# Tuning a nanobody against a Clp1 beta-sandwich domain

An arginine stands between two glutamates on one strand of our target, a Clp1 N-terminal beta-sandwich domain-containing protein from Brachionus. All structures and outcomes here are computed rather than measured, so real binding may differ.

The target: MQEFTLEPLTELRIETSVKCTLQLKSGFAEIFGTELSKNKDYTFPNGGKFAAFTWHGCTITISFLKKKII

The starting nanobody: QVQLQESGGGLVQAGDSLRLSCAASGRGFSLPTMGWFRQAPGKEREFVAASSFSNKYADSVKGRFTISRNNAKNTVYLQMNSLKPEDTAVYYCVASLVRAVIPRPTESNYIYWGQGTQVTVSS

Modelled complex:
Amino acid sequence: MQEFTLEPLTELRIETSVKCTLQLKSGFAEIFGTELSKNKDYTFPNGGKFAAFTWHGCTITISFLKKKII
Amino acid sequence: QVQLQESGGGLVQAGDSLRLSCAASGRGFSLPTMGWFRQAPGKEREFVAASSFSNKYADSVKGRFTISRNNAKNTVYLQMNSLKPEDTAVYYCVASLVRAVIPRPTESNYIYWGQGTQVTVSS
């Protein structure tokens, strides 16, 4: 899992090489003009290109689905 | 399942140059971001450089260090010129499955870490 903290009035531009799941952990953010809900999964395909923008700051996590090793 | 192997560390004198290499091995992905952190004795890990959408450098190394990549070999390089004793550290290769524009890179921005290679710069 990767974590990104954004300062106010900034964006995180992201391109993925695998399927990933984004969550808004804290603060406020939008993707393509749509405000994100906290603790909601937003899934992006391999090769996905998007940007998360924040007016007031936020923390975003990006997770990659993997099988656990037993 | 991705492993990062650093090489090229060693003991050099102040003013010398050194080139670190890091080869990624494993199955199934490209690594869109590769980079370097370092940790001096008794200090926390700090960002050095990353190659993503563009190359980014810590202020302490700008103009002296250059990051480059060979994407065909999944290998990243760190050319370190004009080395100083304060550059003495264990240098870690890092990688991510995303490209991102990150103003202040942190450890949590990366999911793959090498074992590290020691660089020692004597005066």
């Amino acid at each position: 899992m990767q974590e990104f903290t954004l300062e106010p009035l900034t964006e995180l531009r992201i391109e993925t090489s695998v399927k990933c799941t984004l969550q808004l952990k804290s603060g406020f953010a939008e993707i393509f003009g749509t405000e994100l809900s906290k603790n909601k999964d937003y899934t992006f395909p391999n090769g996905g290109k998007f940007a998360a923008f924040t007016w007031h700051g936020c923390t975003i996590t990006i997770s990659f689905l993997k099988k656990k090793i037993i | 399942q991705v492993q990062l192997q650093e090489s090229g560390g060693g003991l050099v004198q102040a003013g010398d140059s050194l080139r670190l290499s890091c080869a990624a091995s494993g199955r199934g992905f490209s690594l869109p971001t590769m980079g370097w952190f370092r940790q001096a004795p008794g200090k926390e890990r700090e960002f050095v450089a990353a190659s993503s959408f563009s190359n980014k450098y810590a202020d302490s190394v700008k103009g002296r260090f250059t990051i480059s990549r060979n994407n065909a070999k999944n290998t990243v390089y760190l050319q370190m010129n004009s080395l100083k004793p304060e550059d003495t550290a264990v240098y870690y290769c890092v990688a991510s499955l995303v490209r991102a524009v990150i103003p202040r890179p942190t450890e949590s921005n990366y999911i793959y870490w090498g074992q590290g290679t020691q660089v020692t710069v004597s005066s």

Numbering runs sequentially along each chain and follows no antibody scheme. The binder works mainly through its third binding loop, CDR3, which makes backbone hydrogen bonds with target E3, R13, E15 and S17 and rests against target F4, I14 and F64. Each trial mutates the reference, meaning the best design so far.

1. Is R to H at position 104 likely to hurt the interaction? No, predicted binding stays about the same. In CDR3, R104 forms a salt bridge with target E7, whereas the shorter, mostly neutral histidine only grazes it. The bridge appears dispensable, but with nothing gained, the reference stands.

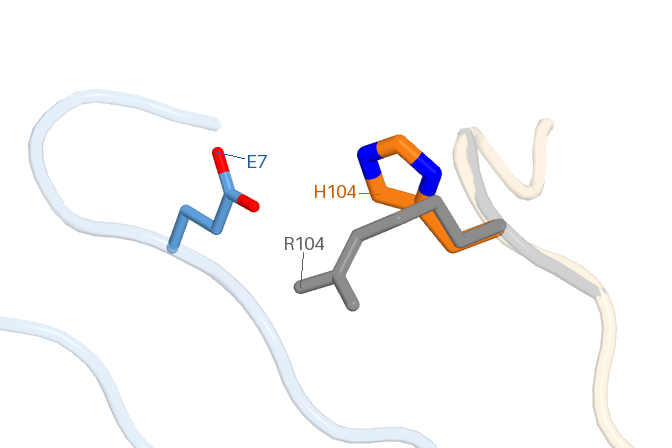
R to H at position 104 beside target E7, with the old side chain gray, the new one orange and the target blue. The close-ups each come from a single predicted structure, whose polar contacts are dashed; the text goes by what most predictions agree on, which may be fewer bonds.

2. Does a variant with F to W at position 53 and S to K at position 108 lose or gain affinity? Neither, in the prediction. In CDR2, W53 keeps the packing against target R13 and E15, reaches I14 and hydrogen-bonds to E15. In CDR3, K108 keeps a backbone bond with target E3 and adds packing and a salt bridge there. Extra contacts need not make a better design, and neither mutation is kept.

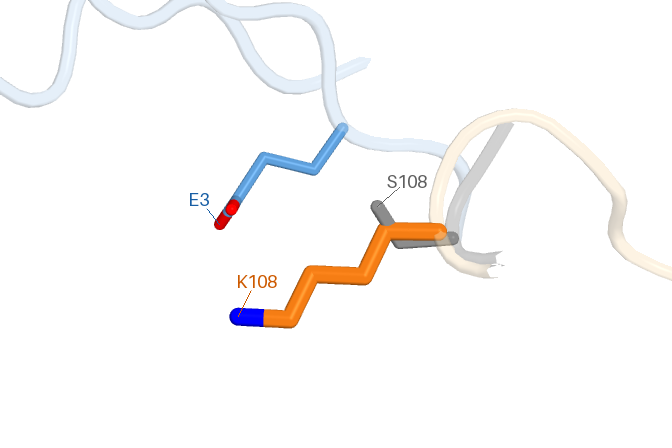
S to K at position 108, with target E3.

3. Is binding preserved, improved or reduced following S to D at position 30? It is predicted to be preserved. The backbone hydrogen bond from CDR1 residue S30 to target S17 dwindles to a faint contact, which suggests that it contributes little. The reference is unchanged.

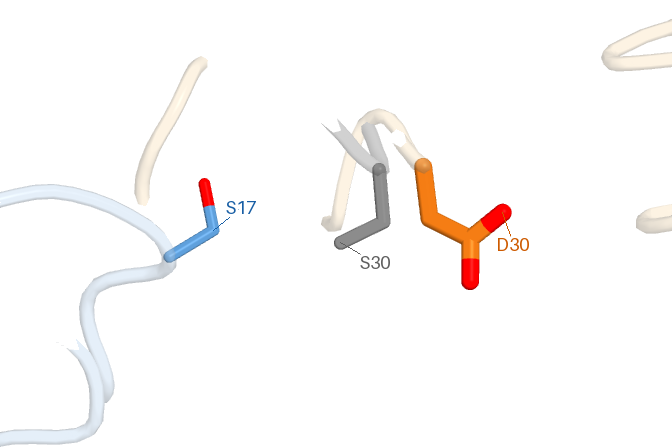
S to D at position 30, with target S17.

4. With Y to Q at position 112, would the complex be more or less stable? About equally stable, as modelled. This CDR3 tyrosine has no lasting contact with the target, and glutamine merely brushes target I70. Binder L97 picks up a backbone hydrogen bond to target Q2 without evident benefit, and the mutation is set aside.

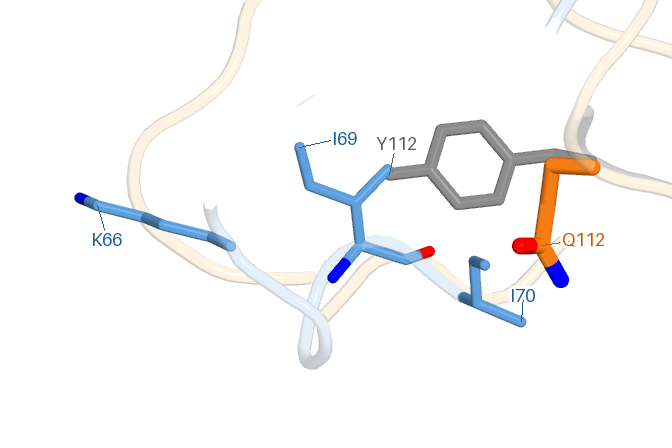
Y to Q at position 112, with target K66, I69 and I70.

5. Is binding better after Y to H at position 110? No, it is predicted to be far worse. Y110 in CDR3 hardly meets target Q2, yet the variant cannot be placed reliably on the target. Direct contacts do not explain this; perhaps the tyrosine supports the loop's shape. Y110 stays.

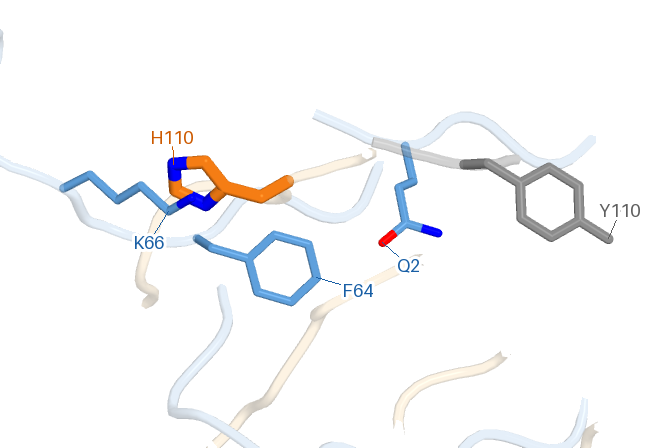
Y to H at position 110, laid onto the earlier design's pose, with target Q2, F64 and K66.

6. Does L to W at position 97, with Y to L at position 110, retain, exceed or fall short of the reference's binding? It is expected to fall far short. Binder L97 hydrogen-bonds to target S17 and packs against V18 and F64, while the variant has no dependable bound arrangement. Tryptophan may be too bulky, but losing binder Y110 could suffice, as trial 5 suggests. Both mutations are dropped.

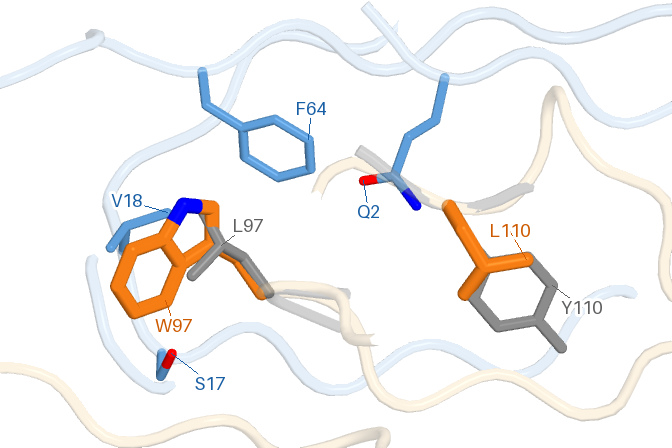
L to W at position 97 and Y to L at position 110, with target Q2, S17, V18 and F64.

7. Are I to L at position 111 and Y to Q at position 112 likely to hurt the interaction? No, it is predicted to hold level. Like isoleucine, binder L111 lies against target Q2 and F64, and it also reaches M1. Binder Q112 finds no steady partner. The pair seems tolerated but is not adopted.

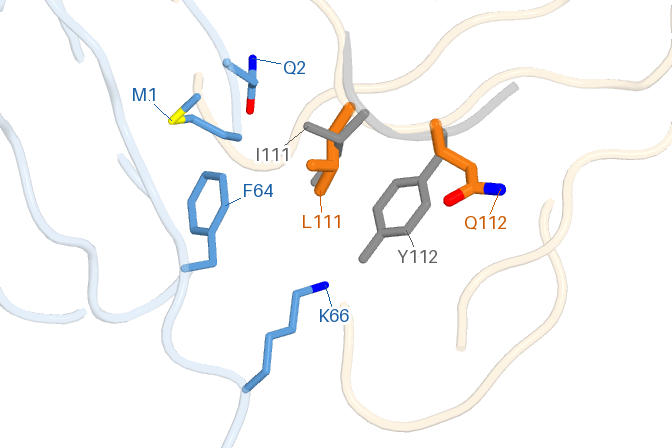
I to L at position 111 and Y to Q at position 112, with target M1, Q2, F64 and K66.

8. Does V to Y at position 101 lose or gain affinity? Predicted affinity does neither. V101 in CDR3 pairs its backbone with target R13 and packs against it, whereas tyrosine only skims target L12 and R13. Losing those contacts has no clear cost, and the reference remains the starting design.

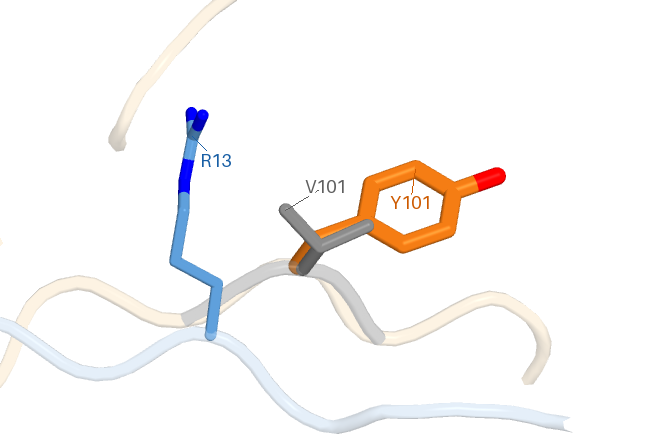
V to Y at position 101, with target R13.

9. Is binding preserved, improved or reduced following V to I at position 98 and I to L at position 111? Improved, by prediction, and this becomes the reference. Binder V98 touches target I14, T16 and F64; isoleucine, one carbon larger, also reaches F4 and I62. Binder L111 keeps the contacts with target Q2 and F64, while binder V101 stops packing against target R13. Since L111 brings no gain in trial 7, fuller filling of the hydrophobic patch is the likelier cause, though I98 is not tested alone.

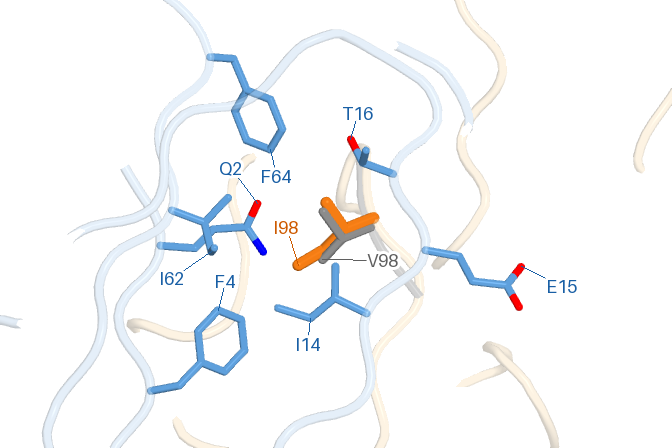
V to I at position 98, with target F4, I14, T16, I62 and F64 among the residues drawn.

10. If V to D at position 101 goes into the binder, is the complex more or less stable? More stable, as computed, so the mutation is carried forward. Valine offers target R13 a backbone hydrogen bond, and aspartate replaces this with a salt bridge. Matching the arginine's positive charge plausibly supplies what the uncharged tyrosine of trial 8 cannot.

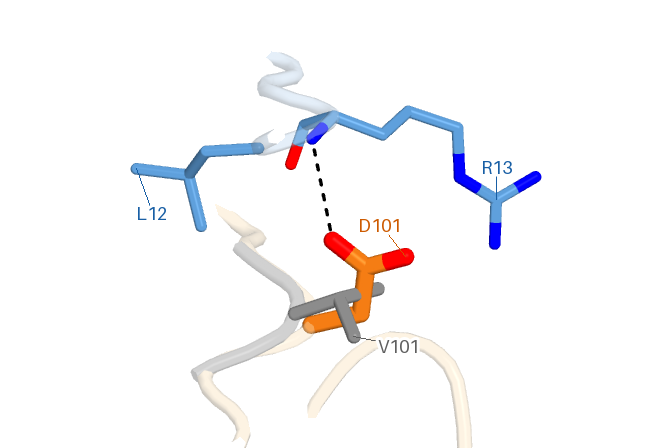
V to D at position 101, with target L12 and R13.

11. Is binding better after F to S at position 29 and L to G at position 111? Yes, predicted binding improves, and both join the reference. In CDR1, F29 lies against target V18 and I69, but serine has no steady contact. Binder G111 gives up leucine's packing against target Q2 and F64, scarcely reaching Q2. Elsewhere, binder D101 gains backbone pairing and packing with target R13, while binder I98 loses target I62 and binder R99 loses a salt bridge to target E15. These contacts do not readily explain the gain. The loops may settle more comfortably, but neither mutation can be credited alone.

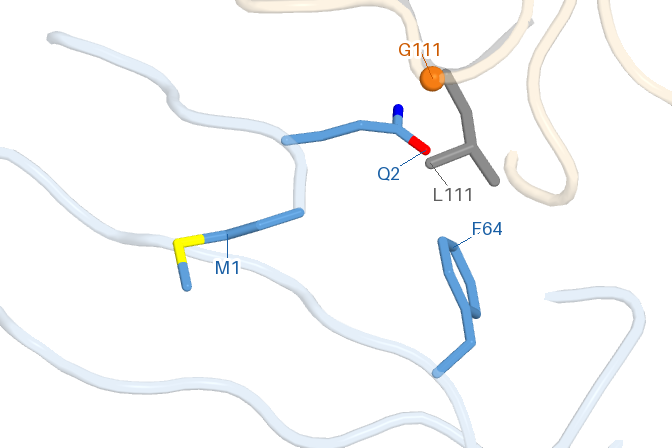
L to G at position 111, with target M1, Q2 and F64.

12. Does N to Q at position 109 retain, exceed or fall short of the reference's binding? It falls far short in the prediction and is discarded. Glutamine keeps this CDR3 position's contacts with target Q2 and F4 but loses the hydrogen bond to the backbone of target E3, probably because the extra carbon misplaces its amide. New polar links from binder R27, R104 and S108 to target S17, E7 and E3, respectively, do not compensate.

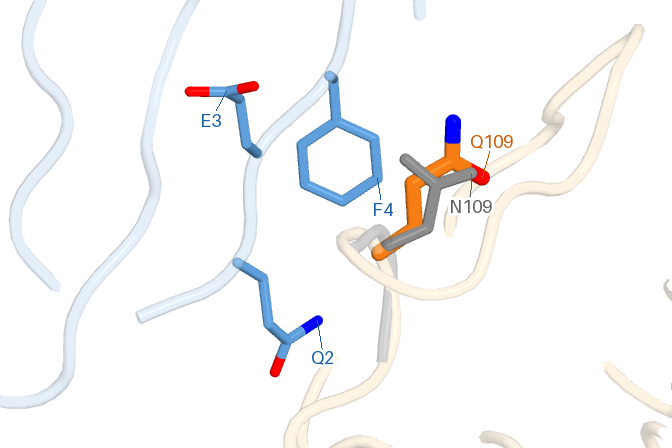
N to Q at position 109, with target Q2, E3 and F4.

13. Is I to L at position 102 likely to hurt the interaction? Yes, predicted binding is worse. Both side chains pack from CDR3 against target F4, and leucine even adds target L12, so the contacts leave the loss unexplained. Isoleucine's branching near the backbone may better suit the loop, and I102 stays.

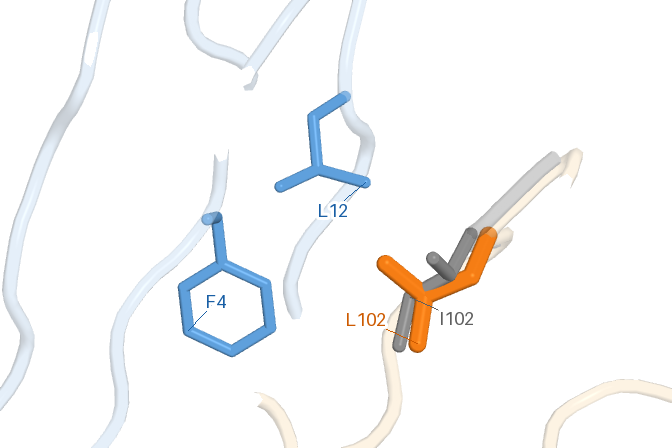
I to L at position 102, with target F4 and L12.

14. Does L to N at position 97 lose or gain affinity? It is expected to lose affinity, so L97 remains. Asparagine keeps the backbone bonds to target S17 and still sits against V18 and F64, and binder R104 regains its bridge to target E7. The likely cost is pressing a polar amide against oily side chains that cannot hydrogen-bond with it.

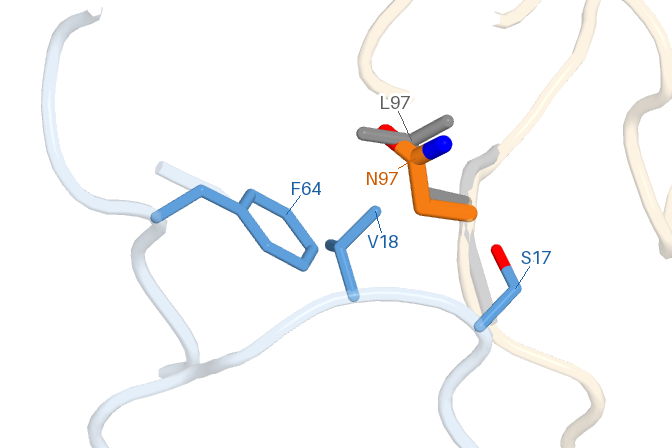
L to N at position 97, with target S17, V18 and F64.

15. Is binding preserved, improved or reduced following I to F at position 102 and Y to S at position 110? Greatly reduced, as modelled. Binder F102 keeps target F4 and adds L12, and binder S110, like tyrosine, only grazes target Q2. Binder A100 gains contact with target F4, but binder D101 loses packing and a hydrogen bond with target R13. Single mutations at both positions fare poorly in earlier trials, so either could contribute. Neither is kept.

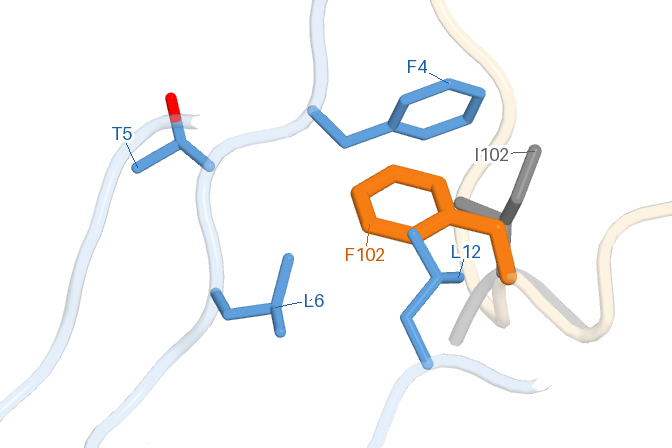
I to F at position 102, with target F4, T5, L6 and L12.

16. With F to I at position 53 and R to T at position 99, would the complex be more or less stable? Far less stable, by prediction, and the reference stands. Binder I53 loses the ring's packing against target R13 and E15, while binder T99 keeps the backbone bond with target E15. A need for an aromatic at position 53 would fit trial 2, but removing a positive charge near target E15 may also matter.

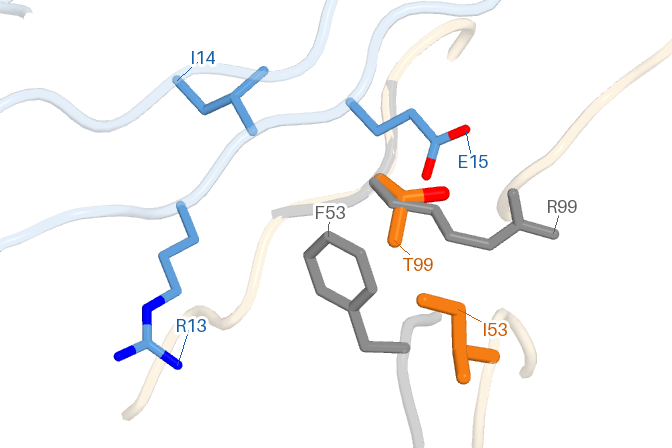
R to T at position 99 and F to I at position 53, with target R13, I14 and E15.

The best design comes from trial 11 and is predicted to bind far better than the start, with a confidently modelled interface. It carries F to S at position 29, V to I at position 98, V to D at position 101 and, by way of leucine, I to G at position 111.

Its sequence: QVQLQESGGGLVQAGDSLRLSCAASGRGSSLPTMGWFRQAPGKEREFVAASSFSNKYADSVKGRFTISRNNAKNTVYLQMNSLKPEDTAVYYCVASLIRADIPRPTESNYGYWGQGTQVTVSS

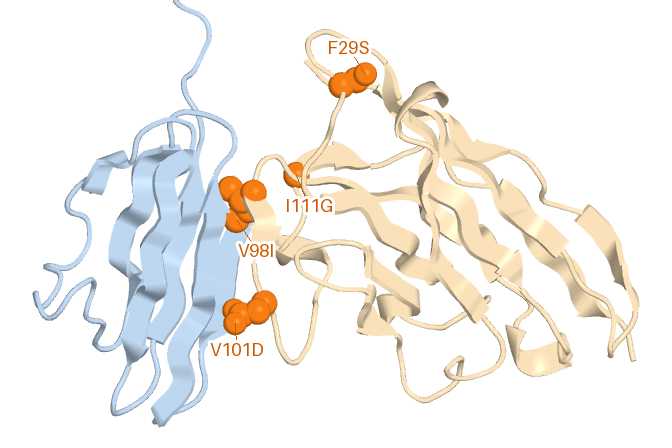
The whole final complex, with the target pale blue, the binder pale orange and the side chains that differ from the start as orange spheres.

Against this target, the predictions favor a CDR3 whose backbone at positions 97, 99, 101 and 108 pairs with target S17, E15, R13 and E3. They favor aliphatic side chains over the hydrophobic patch around target F4, I14, V18 and F64: leucine at binder position 97, isoleucine at 102 and probably isoleucine at 98. They also favor aspartate at binder position 101 facing target R13, and asparagine at 109 reaching the backbone of target E3.

In the binder, Y110 and probably an aromatic at 53 are worth keeping, and small residues at 29 and 111 are favored as a pair. The predictions argue against a polar side chain at 97, a longer amide at 109 and even leucine at 102. They also warn against judging a mutation by added contacts alone.